Scientist: The target is a peroxiredoxin from a Verrucomicrobiales bacterium: METLADKLKVDLKPKRKVLIIIDADPRTNPRAAEAVRLAGGVCVWEQVEVNIVLHHAAAHALGEAAADLPEGKMYKQFLPMVREKGGRVYVMPDDQTMEALDTEVILKNHIKEPALAELAAEAAIVIRF

The starting minibinder is: SESEEERERRFERELERVFRRYGLSEEIKEEARRKYRKNREYFTSEREIEGLVIGLRIARALQ

Predicted complex (target, then binder):
Amino acid sequence: METLADKLKVDLKPKRKVLIIIDADPRTNPRAAEAVRLAGGVCVWEQVEVNIVLHHAAAHALGEAAADLPEGKMYKQFLPMVREKGGRVYVMPDDQTMEALDTEVILKNHIKEPALAELAAEAAIVIRF
Amino acid sequence: SESEEERERRFERELERVFRRYGLSEEIKEEARRKYRKNREYFTSEREIEGLVIGLRIARALQ
């Protein structure tokens, strides 16, 4: 079992934060898949912390039918990877996209404008897709 | 259908293309190879391997 001291040692030096905001609709725009592929490539590097915001229609990437999206493998592979590497995957769905999301996904990952603004202010870089 | 050896050759070709474009050192090339081997379950196609290399560039720029 990992000790508390071991956990504190791991977090002593803060990581540089990379914020990736995805506006592209994954049902029609290949830039959404490009974005999660990039996030996966960045998040393997231990000196950075990658966080993703799925804005409006981009939140379909965490929908129940995400595996059926064009390049659905990208979302199913890289979104969990970002989480495993210590990052967060947030959703900011519009009303239409909200209906496509499981309630648990919304409850766990919903982010609102003030928190997004703080996340962006803390980021060393913000990348939009 | 792609063997481990074929995947490694493909990765090295893609890596060399990106490194030539951005002028990366041999040390950084070796770092990318280590990350690929440690995370192979995530990088199963050329496009995904390309993402690893681009990610290296971004992560290095932030140091």

All structures and binding outcomes here are computed predictions, not measurements.

What happens with T to Y at position 44, in a binder loop, plus L to Y at position 52, in helix 3?

Colleague: Predicted binding is reduced. Binder Y52 gains packing against target V44, but Y44 loses threonine's hydrogen bond to target K73, and binder E48 loses its salt bridge to that lysine. Either substitution could be responsible.

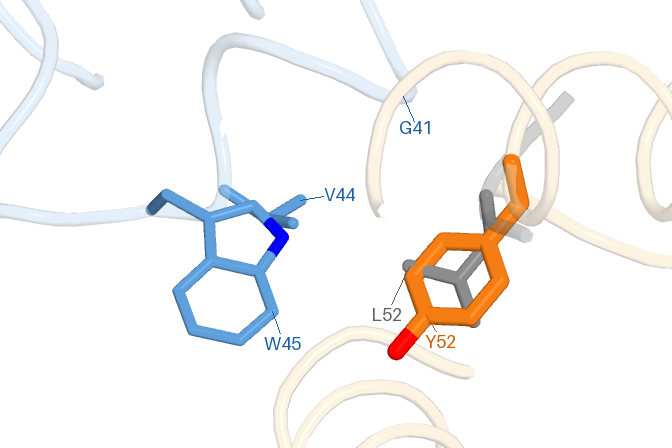
L to Y at position 52 beside target G41, V44 and W45, with the old side chain gray, the new one orange and target residues blue. Each close-up shows one of several predicted models, with close polar atoms joined by dashes; a bond that most other predictions lack is treated as absent in the text.

Scientist: What about G to A at position 51, in helix 3?

Colleague: This mutant is a better predicted binder and becomes the best design so far. Glycine only grazes target R37 and G41, whereas alanine packs against R37. Its methyl group may fill a small gap and steady the helix, apparently outweighing a few contacts lost elsewhere.

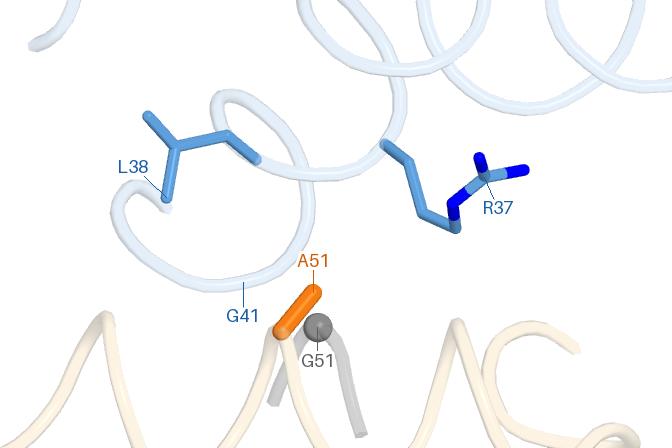
G to A at position 51, with target R37, L38 and G41.

Scientist: Keeping A51, what comes of F to L at loop position 43 with G to L at position 55, in helix 3?

Colleague: It underperforms badly in silico, and no reliable bound arrangement emerges. Beforehand, binder F43 covers target G40, G41, V44 and M81, while binder G55 lies near target G41, V42 and W45. Losing the ring or crowding position 55 could each spoil the fit.

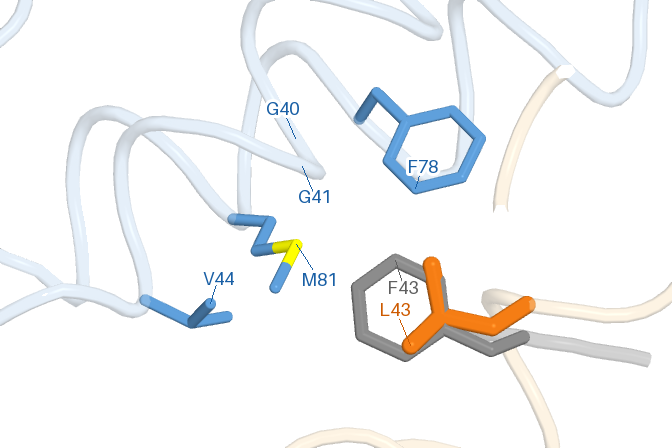
F to L at position 43, overlaid on the earlier pose, with target G40, G41, V44, F78 and M81.

Scientist: And I to E at position 58, further along helix 3?

Colleague: Predicted binding is sharply reduced. The isoleucine lightly touches target V18, L38, V42 and I127, all hydrophobic. Glutamate still brushes L38 and V42, so it probably pays to shed water without finding a partner for its charge.

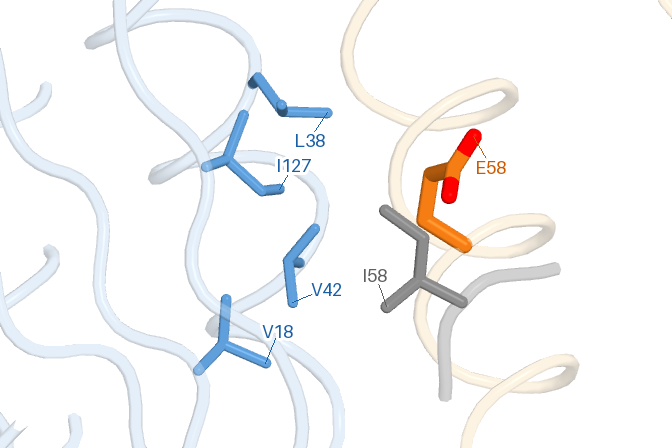
I to E at position 58, with target V18, L38, V42 and I127.

Scientist: In the same helix, how does G to Y at position 55 fare with L to V at position 62?

Colleague: It is a far poorer predicted binder, with no trustworthy placement on the target. Binder L62 ordinarily rests against target R16 and A124, with a backbone hydrogen bond to R16. Valine has less reach and suits helices less well, while tyrosine may not fit where glycine sits.

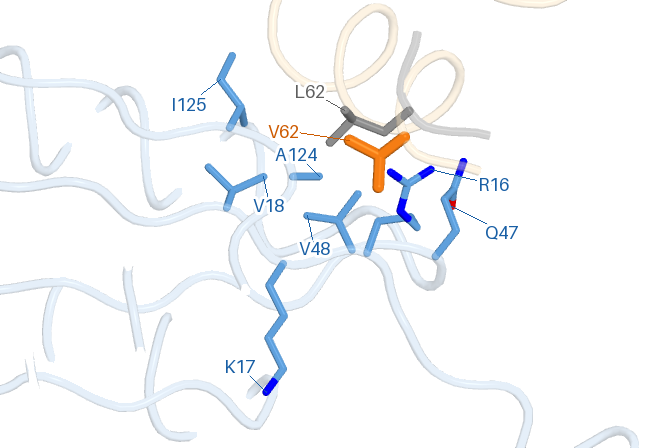
L to V at position 62, overlaid on the earlier pose, with target residues including R16, A124 and I125.

Scientist: What about K to L at position 35, in helix 2, and E to G at position 48, in helix 3?

Colleague: The pair greatly reduces predicted binding. Binder L35 keeps lysine's packing against target V44 and W45 but forfeits its salt bridge to target E46. Binder G48 gives up glutamate's packing against target R37, M74 and F78, and may also loosen the helix.

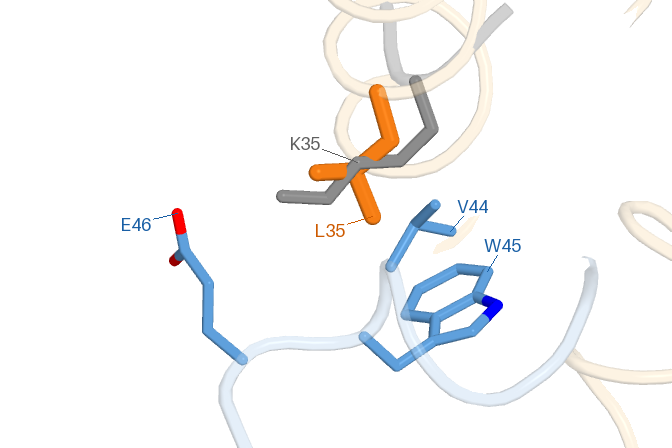
K to L at position 35, with target V44, W45 and E46.

Scientist: Suppose helix 3 takes A to V at position 51 and L to K at position 52?

Colleague: That mutant heavily underperforms in silico, and its placement is too uncertain to assign contacts. In the best design so far, A51 meets target R37 and L52 meets target W45. Branched valine may be too bulky, or lysine's charge may be unwelcome there.

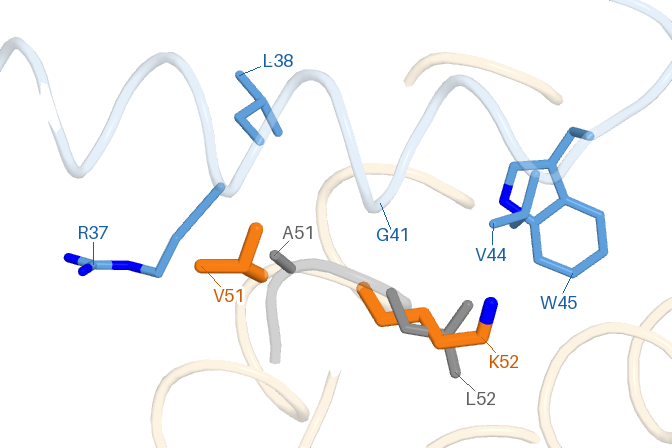
A to V at position 51 and L to K at position 52, with target R37, L38, G41, V44 and W45.

Scientist: How about N to F at position 39, in helix 2?

Colleague: Predicted binding is essentially unchanged, so asparagine stays. Its hydrogen bond to target K85 is traded for ring packing against target V44 and M81, and binder Y42 loses a hydrogen bond to target E84. Gains and losses plausibly cancel.

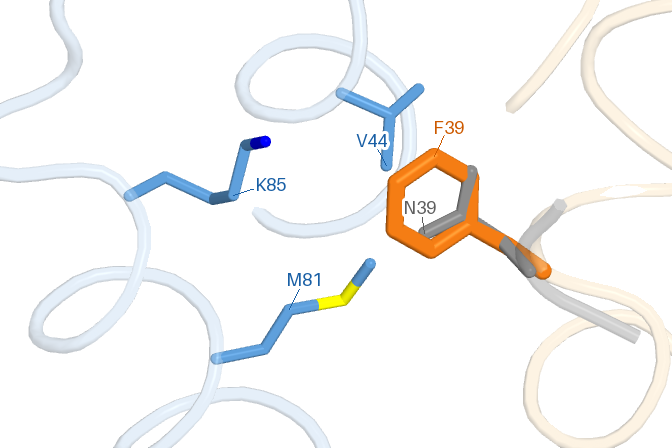
N to F at position 39, with target V44, M81 and K85.

Scientist: And E to R at position 31, earlier in that helix?

Colleague: It performs about the same in silico and is not kept. Glutamate leans on target W45, while arginine only skims target W45 and Q47. Neither that packing nor the sign of the charge seems to matter much.

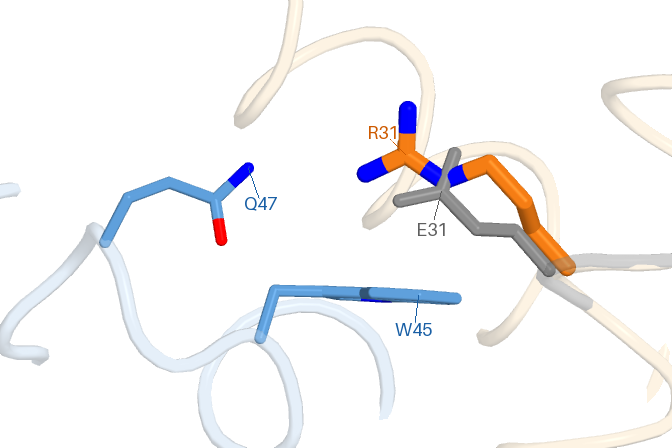
E to R at position 31, with target W45 and Q47.

Scientist: What does E to L at position 41, also in helix 2, do?

Colleague: It leaves predicted binding about level, so glutamate remains. Both side chains make only glancing contact with target Q77, which probably gives leucine little to bury itself against.

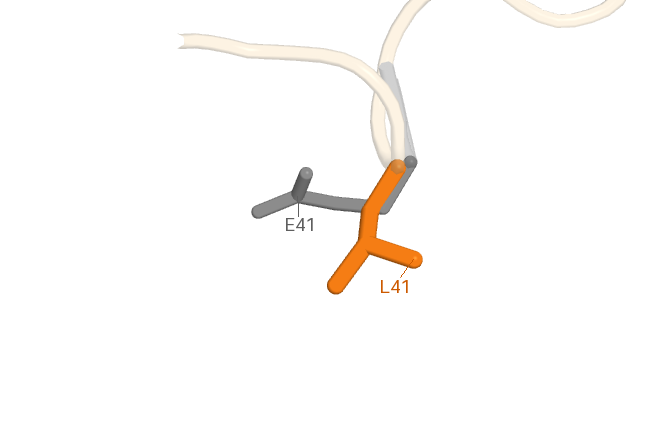
E to L at position 41, with no target residue near enough to draw.

Scientist: Back in the loop, what about F to Y at position 43?

Colleague: This is a comparable predicted binder, and F43 is retained. Tyrosine hydrogen-bonds to the backbone of target G40 and still packs against target M81, but loses packing on target G40, G41 and V44. The new bond may merely compensate.

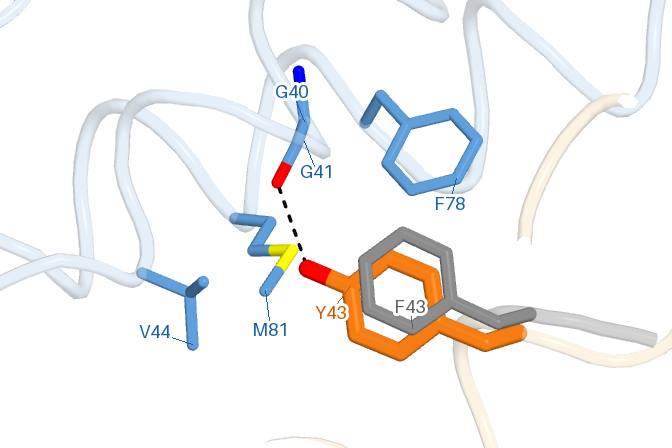
F to Y at position 43, with target G40, G41, V44, F78 and M81.

Scientist: And E to W at position 31 together with G to W at position 55?

Colleague: Predicted binding is greatly reduced, and there is no dependable bound structure. Both original residues lie near target W45. Position 31 tolerates arginine, whereas every mutant enlarging binder G55 loses a reliable fit. I suspect crowding at 55, although each of those mutants carries a second substitution.

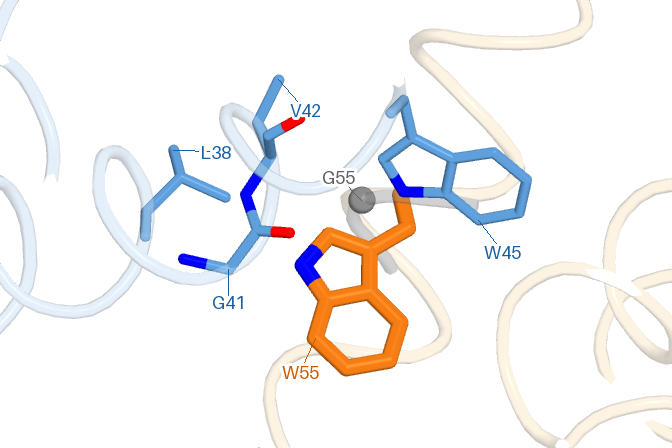
G to W at position 55, with target L38, G41, V42 and W45.

Scientist: What happens in helix 2 with K to T at position 35 and N to Y at position 39?

Colleague: Predicted binding is greatly improved, making this the best design so far. Binder T35 keeps the packing against target V44 and W45, though the salt bridge to target E46 goes. Binder Y39 packs against V44 while preserving the hydrogen bond to target K85, combining features that phenylalanine and asparagine offer separately. Binder A32, F43 and A59 also gain contacts with target W45, F78 and V48, respectively. Tyrosine's dual role is a plausible explanation, but the credit belongs to the pair.

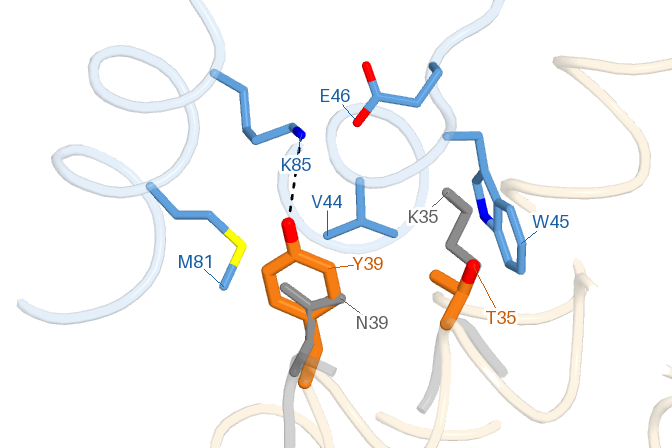
K to T at position 35 and N to Y at position 39, with target V44, W45, E46, M81 and K85.

Scientist: Building on that, how about A to I at position 32, in helix 2, with R to K at position 47, in helix 3?

Colleague: The result is a poorer predicted binder. Despite its size, binder I32 makes less contact with target W45 than alanine does. Binder K47, like arginine, lies against the similarly charged target R37, but lacks the salt bridge to target E71 that may offset the repulsion.

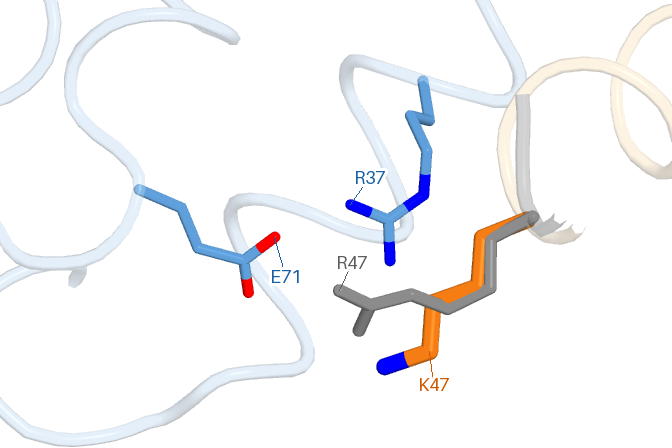
R to K at position 47, with target R37 and E71.

Scientist: What about F to L at position 43 alongside I to V at position 58?

Colleague: It underperforms by a wide margin in silico. Binder V58 gains packing against target V42, but L43 makes no lasting contact where phenylalanine spans target G40, G41, V44, F78 and M81. Losing that broad, flat ring is the likelier cause, though it isn't isolated.

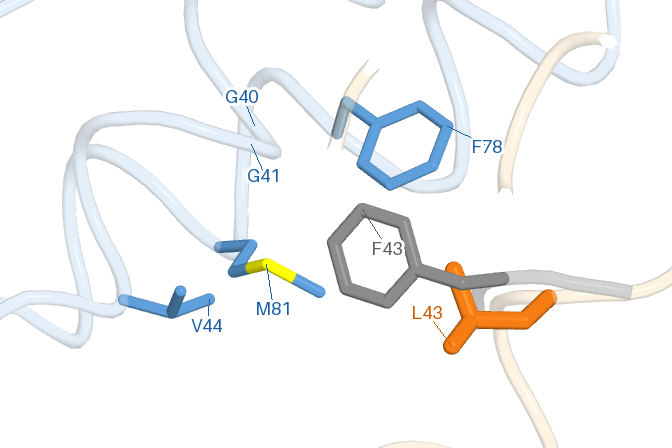
F to L at position 43, with target G40, G41, V44, F78 and M81.

Scientist: And F to Y at position 43 combined with R to K at position 47?

Colleague: Predicted binding is much reduced. Binder Y43 bonds to the backbone of target G40 but keeps only target F78 as a packing partner, and binder K47 again lacks the bridge to target E71. Tyrosine alone is neutral in the earlier design, which casts suspicion on lysine, but it may behave differently beside binder T35 and Y39.

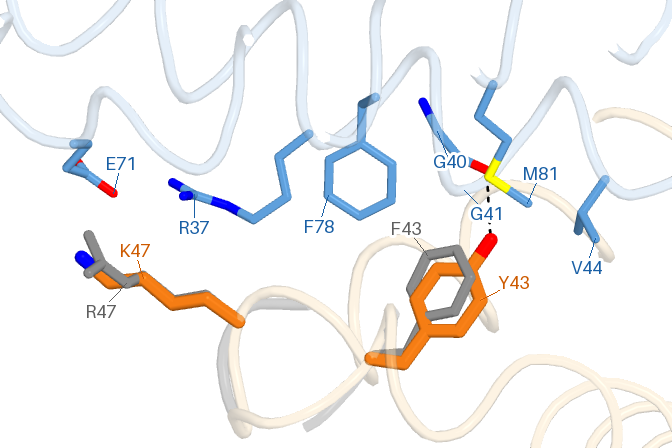
F to Y at position 43 and R to K at position 47, with target residues including R37, G40, E71 and F78.

Scientist: Which design is best overall?

Colleague: The one carrying G to A at position 51, K to T at position 35 and N to Y at position 39. It far outperforms the start in silico, and its complex is confidently predicted.

Its sequence is: SESEEERERRFERELERVFRRYGLSEEIKEEARRTYRKYREYFTSEREIEALVIGLRIARALQ

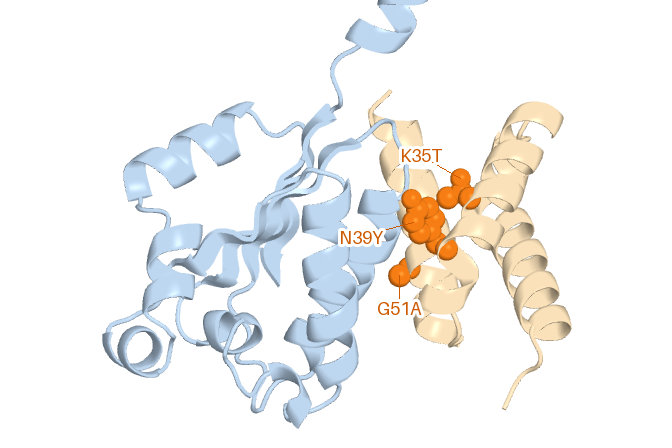
The whole final complex, with the target pale blue, the binder pale orange and side chains that differ from the start as orange spheres.

Scientist: So what does this target want from a binder?

Colleague: The predictions favor close packing over target G40, G41, V44, W45, F78 and M81, with polar partners for nearby charges. On the binder, that means an aromatic ring at 43, and threonine at 35 paired with a tyrosine at 39 that reaches target K85. Alanine suits 51, against target R37, while binder A32, L52, L56 and A59 supply nonpolar contacts around target W45. Position 58 is best kept hydrophobic, avoiding glutamate, whereas 31 and 41 appear tolerant.

Less certainly, since the evidence comes from paired substitutions, the predictions favor keeping binder R47 for its salt bridge, E48 and L62 for their packing, and glycine at 55, where bulky side chains are best avoided.